Designing a minibinder for a Megamonas peptidase propeptide and YPEB domain

The target is a peptidase propeptide and YPEB domain from Megamonas, possibly one part of a larger protein. The site lies mainly on its strands, where acidic and basic side chains mix with a few nonpolar and aromatic ones.

Target sequence: MQSQIDDQKEFKGVKNVIPMDNRTEQQIEQHDVKVEKSGIISKEQAEIIVLENADMEAKDISRLKTKIENYYGKDIYDIEFYADNKEYNYNVDMYGGEILAMDYEIDKKYYAKLSGKPVDEAGAIELVKAQIPNCTTGDIKLKLEHDDDYLQYEGRAQVNGVLYEFTIDKNTGTFVEWKWKNHK

Starting binder, 93 residues: GISPERFAQIRADLRRAAAGEPFSPSALRHLRFAIAFPIVNRELSRDQARELLEEVRAARAVRGRKNPRTNRRWARIERRLRESLEELEREAQ

Every structure here is a model, and every effect on binding is predicted from it, not measured. Each round mutates the incumbent, the best binder so far, and is compared with it.

Problem: What happens when the binder takes alanine 27 to serine in helix 2 and arginine 72 to leucine in helix 4?

Solution: Predicted affinity falls, and the starting design stays. Binder Ala27 had grazed target Tyr71, while Arg72 had a salt bridge to target Asp147. Leucine cannot make that bridge, but the variant's placement is too uncertain to identify a cause.

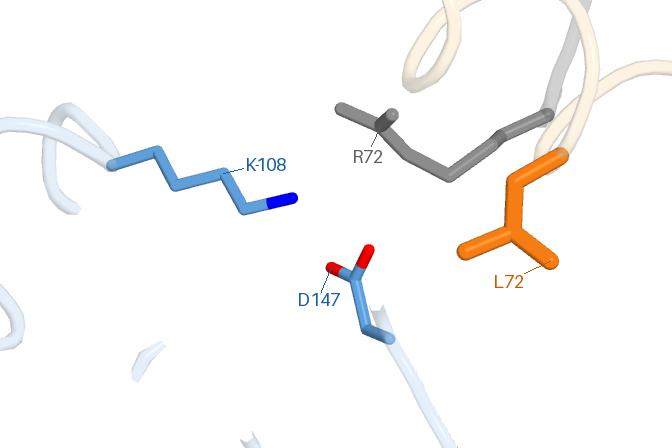
Arginine 72 to leucine near target Lys108 and Asp147, with the old side chain gray, the new one orange and target residues blue. Only one of the repeated predictions is pictured each time, with dashes for its possible hydrogen bonds; only those that persist from model to model count as bonds in the text.

Problem: How does the binder fare with phenylalanine 37 to histidine in helix 2 and arginine 76 to methionine in helix 4?

Solution: It is predicted to bind worse, so neither mutation is kept. Binder His37 hydrogen-bonds to target His183 but loses phenylalanine's packing against Leu163, Lys181 and Asn182. Binder Met76, being uncharged, forfeits salt bridges to target Glu154 and Glu177. Either loss could matter.

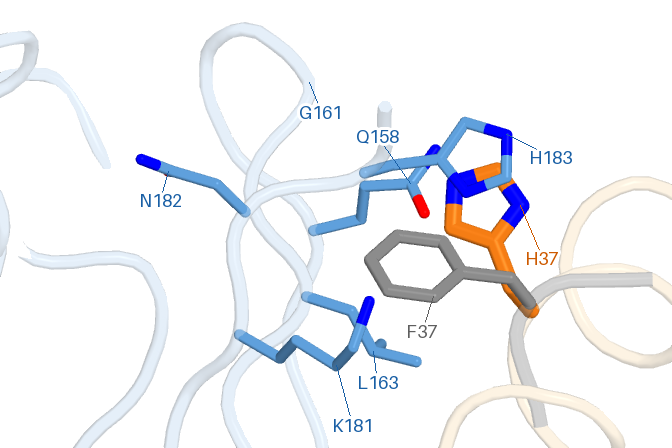
Phenylalanine 37 to histidine near target Leu163, Lys181 and His183.

Problem: What follows from arginine 69 to lysine and arginine 76 to lysine, both in binder helix 4?

Solution: Predicted affinity rises, giving a new incumbent. Binder Lys69 keeps the bridge to target Glu87 and trades Glu105 for Asp107. Binder Lys76 holds target Glu177 and hydrogen-bonds to Thr167, though it leaves Glu154. Both retain a charge suited to these acidic patches, but their contributions cannot be separated.

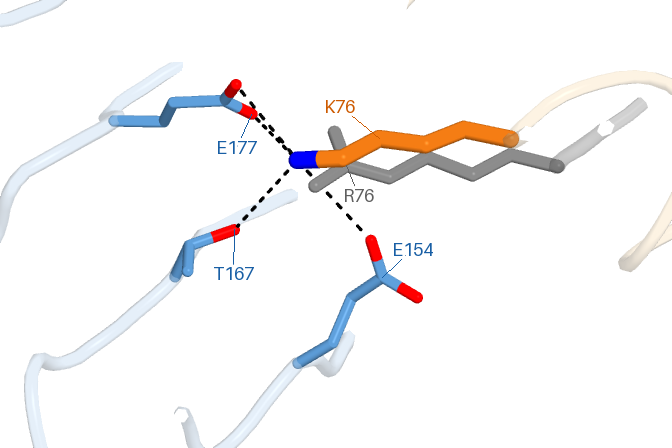
Arginine 76 to lysine near target Glu154, Thr167 and Glu177.

Problem: What do phenylalanine 33 to leucine and phenylalanine 37 to tyrosine do in binder helix 2?

Solution: They are predicted to impair binding and are dropped. Binder Leu33 keeps most of phenylalanine's neighbors but no longer reaches target Leu163. Binder Tyr37 adds hydrogen bonds to the target backbone at Leu163 and Lys181. Reduced bulk at 33 may outweigh these, although tyrosine could also be responsible.

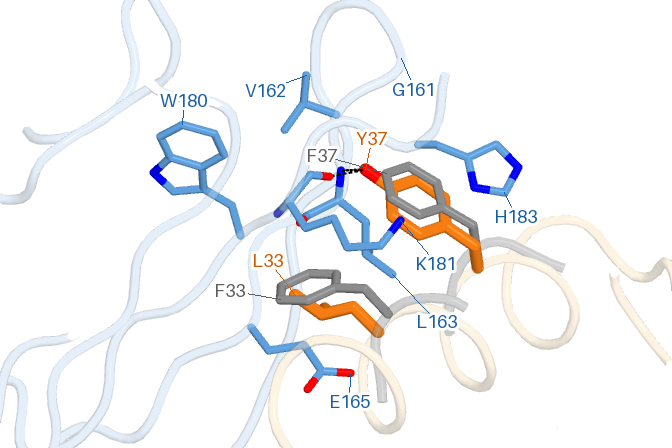
Phenylalanine 33 to leucine and phenylalanine 37 to tyrosine near target Leu163, Trp180 and Lys181.

Problem: What about phenylalanine 33 to tryptophan alone?

Solution: Predicted binding is stronger, and this variant becomes the incumbent. Binder Trp33 lies against the same target residues as before: Leu163, Glu165, Lys179, Trp180 and Lys181. Its larger ring probably covers the leucine and the lysines' hydrocarbon stems more fully.

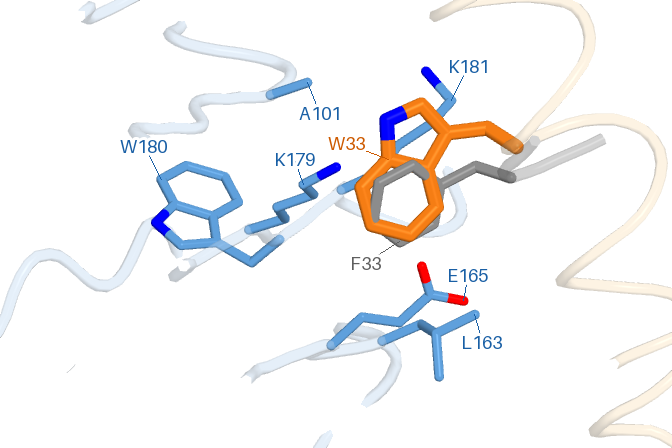
Phenylalanine 33 to tryptophan among target Leu163, Glu165, Lys179, Trp180 and Lys181.

Problem: How does the binder respond to tryptophan 33 to methionine?

Solution: Predicted affinity falls sharply, and tryptophan stays. The model cannot place this variant reliably, so its contacts are unknown. A slim, flexible side chain presumably cannot replace a broad ring across target Leu163 and Lys179 through Lys181.

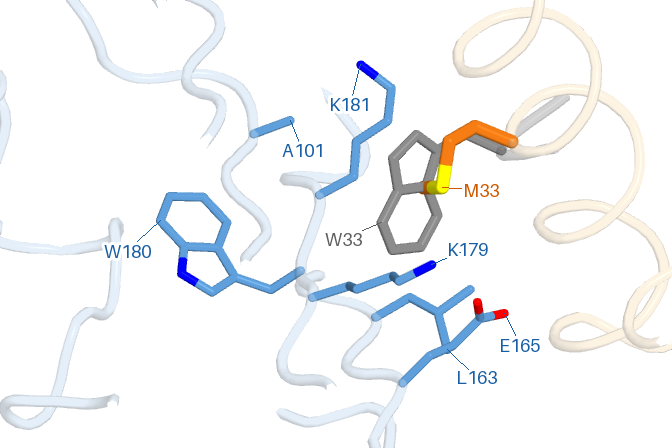
Tryptophan 33 to methionine, laid onto the earlier design's pose, near target Leu163, Lys179 and Trp180.

Problem: What comes of arginine 72 to valine with glutamate 83 to arginine in binder helix 4?

Solution: The pair is predicted to bind far worse and is discarded. Binder Val72 loses the bridge to target Asp147. Binder Arg83 gains one to target Glu145, but turns an attraction to Lys143 into a meeting of positive charges. Both changes plausibly contribute.

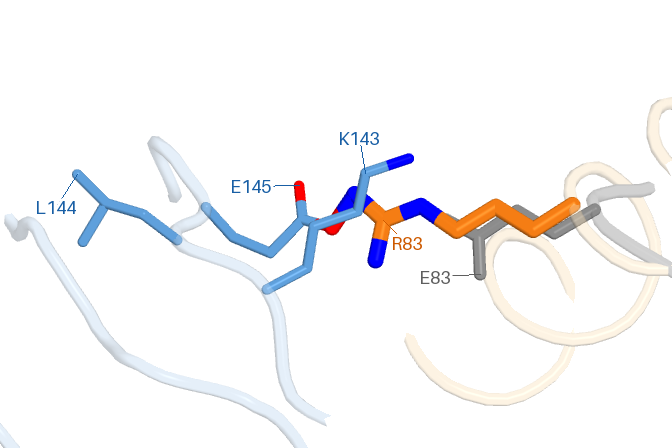
Glutamate 83 to arginine near target Lys143 and Glu145.

Problem: What is the effect of phenylalanine 37 to alanine with arginine 80 to asparagine, in binder helices 2 and 4?

Solution: Predicted binding is weaker, and the incumbent stands. Binder Ala37 only brushes target Leu163, where phenylalanine rested on Leu163, Lys181 and His183. Binder position 80 makes little contact before or after, so lost packing at 37 seems the likelier cause.

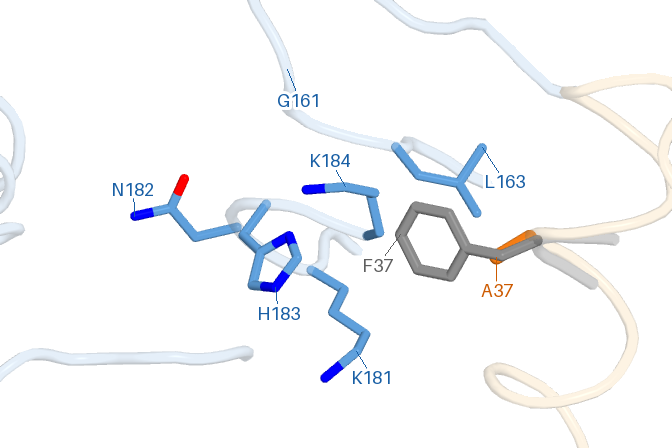
Phenylalanine 37 to alanine near target Leu163, Lys181 and His183.

Problem: How do arginine 6 to tyrosine in binder helix 1 and alanine 36 to arginine in helix 2 fare?

Solution: Predicted affinity drops steeply, so both are rejected. Either residue at binder position 6 merely skims target Tyr72. Binder Arg36 reaches further than alanine and bridges to target Glu165, but sits near positive Lys179, while binder Arg32 loses its own Glu165 bridge. The arginines may be competing for one partner.

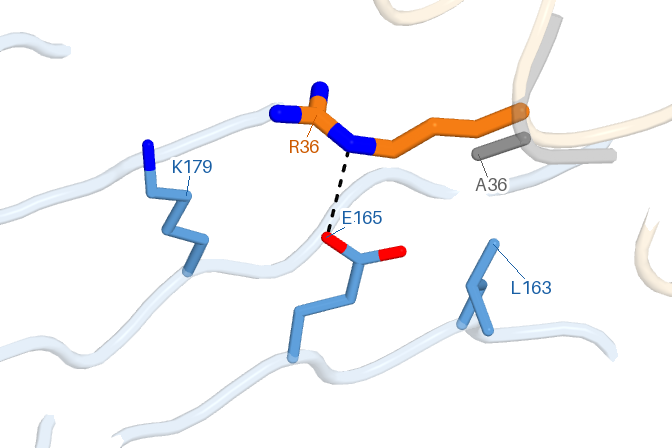
Alanine 36 to arginine near target Leu163, Glu165 and Lys179.

Problem: What happens with histidine 30 to threonine in binder helix 2 and arginine 79 to tyrosine in helix 4?

Solution: Predicted binding is about the same, and the incumbent remains. Binder Thr30 loses a hydrogen bond to target Asn91 but touches Tyr72 as well as Tyr71. Binder Tyr79 exchanges a bridge to target Glu154 for hydrogen bonds to Lys143 and Glu145. Gains and losses may cancel.

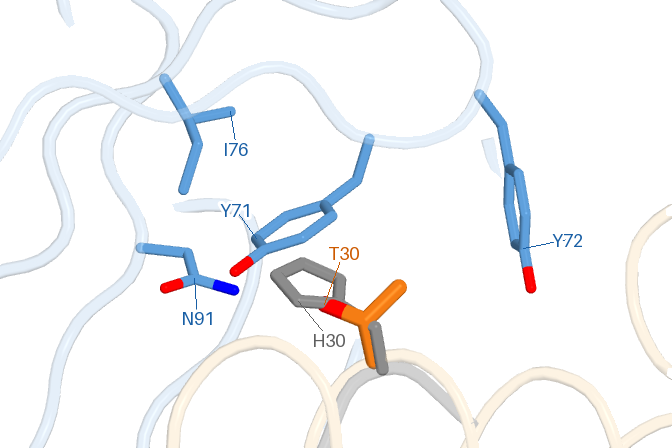
Histidine 30 to threonine near target Tyr71, Tyr72 and Asn91.

Problem: What results from tryptophan 33 to tyrosine with arginine 73 to tyrosine, in binder helices 2 and 4?

Solution: The variant is predicted to bind much worse and is set aside. Its pose is unreliable, so any explanation is tentative. The ring at binder position 33 shrinks, and position 73 loses the charge that paired with target Glu87 and Glu105.

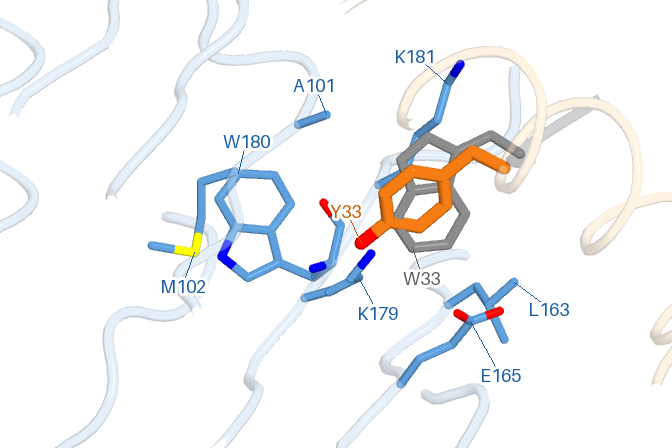
Tryptophan 33 to tyrosine near target Leu163, Lys179, Trp180 and Lys181.

Problem: What do arginine 32 to asparagine in binder helix 2 and lysine 69 to histidine in helix 4 do?

Solution: Predicted affinity holds about level, and neither is adopted. Binder Asn32 replaces bridges to target Asp103 and Glu165 with a Glu165 hydrogen bond, while His69 gives up target Glu87 and Asp107. Removing a positive charge beside target Lys179 may compensate, as may binder Arg29 picking up target Asp103.

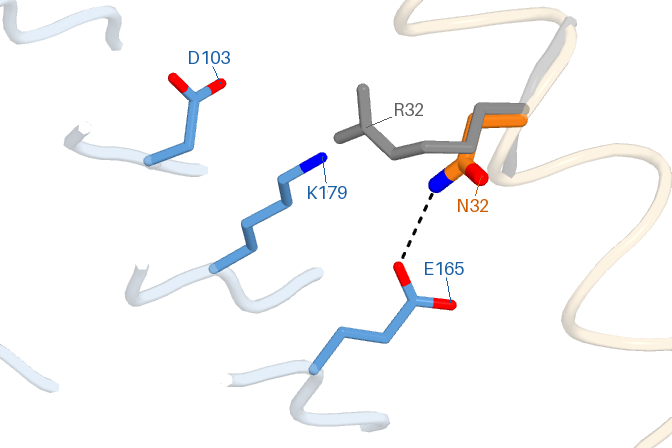
Arginine 32 to asparagine near target Asp103, Glu165 and Lys179.

Problem: How do alanine 27 to isoleucine and arginine 29 to glutamine play out in binder helix 2?

Solution: They are predicted to impair binding severely and are not kept. Binder Ile27 loses alanine's packing and backbone hydrogen bond with target Tyr71. Binder Gln29 hydrogen-bonds to target Lys179, abandoning arginine's bridge to Asp78 and bond to Asn89. Losing that polar anchor is a plausible cause, though not isolated.

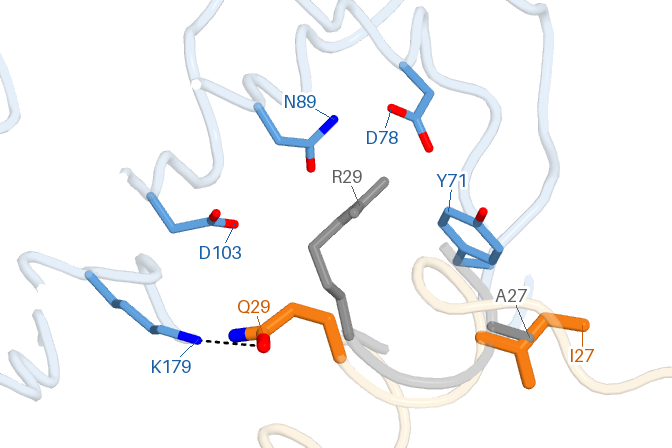
Alanine 27 to isoleucine and arginine 29 to glutamine near target Tyr71, Asp78, Asn89 and Lys179.

Problem: What follows from phenylalanine 37 to isoleucine with valine 40 to alanine in binder helix 2?

Solution: Together they are predicted to improve binding and make the new incumbent. Binder Ile37 keeps target Lys181 and His183 but leaves Leu163. Binder Ala40 still touches target Leu163 and releases Arg156, which binder Arg80 now lies against. The smaller pair may seat the helix better, but the contacts offer no clear explanation.

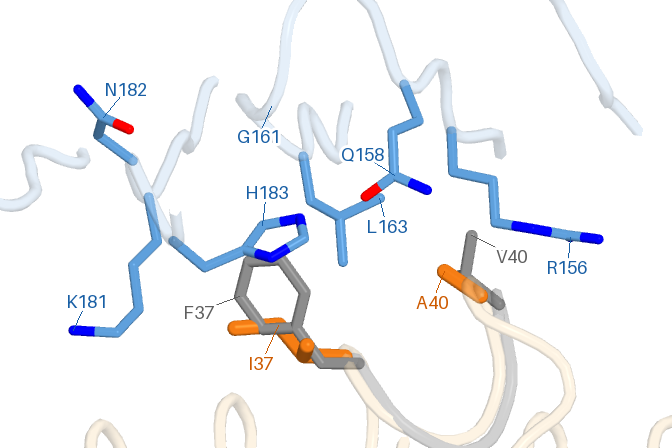
Phenylalanine 37 to isoleucine and valine 40 to alanine near target Arg156, Leu163, Lys181 and His183.

Problem: What does alanine 27 to methionine do alone in binder helix 2?

Solution: Predicted binding hardly changes, so alanine stays. Binder Met27 rests against target Tyr71 in place of the backbone hydrogen bond, apparently an even trade. Extra bulk here seems tolerated, which points tentatively toward position 29 in the earlier paired loss.

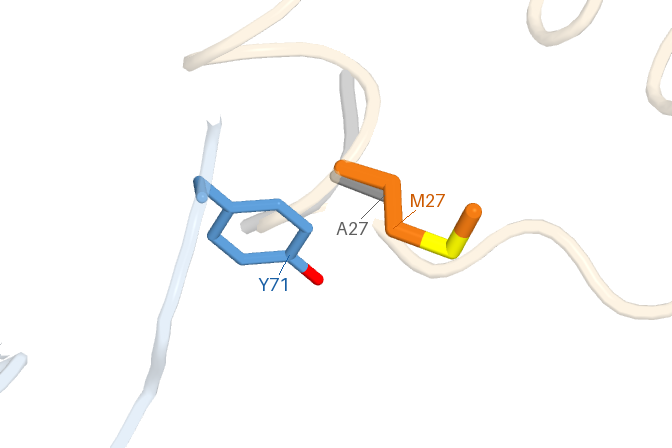
Alanine 27 to methionine beside target Tyr71.

The best design overall carries Trp33, Ile37, Ala40, Lys69 and Lys76. It is predicted to bind far better than the start, with a confidently modelled interface.

Final binder: GISPERFAQIRADLRRAAAGEPFSPSALRHLRWAIAIPIANRELSRDQARELLEEVRAARAVRGRKNPKTNRRWAKIERRLRESLEELEREAQ

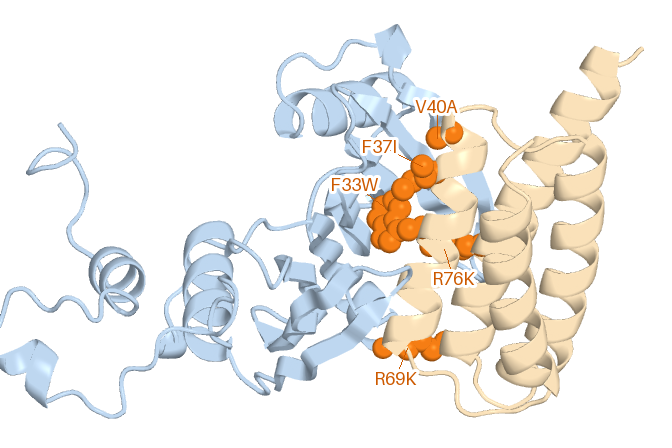
The final complex, with the target pale blue, the binder pale orange and side chains that differ from the start as orange spheres.

The predictions favor a large aromatic at binder position 33, best of all tryptophan, spread across target Leu163, Glu165 and Lys179 through Lys181. Nearby they favor a medium nonpolar residue at 37 paired with a small one at 40. They also favor keeping binder Arg29 by target Asp78, positive charges at binder 72, 73 and 76 facing target Asp147, Glu105 and Glu177, and binder Glu83 opposite target Lys143, though this evidence comes from paired mutations. Binder positions 27, 30, 32, 69 and 79 appear more forgiving. The changes to avoid, as modelled, are shrinking position 33, crowding another arginine in at 36, and setting a positive charge against target Lys143.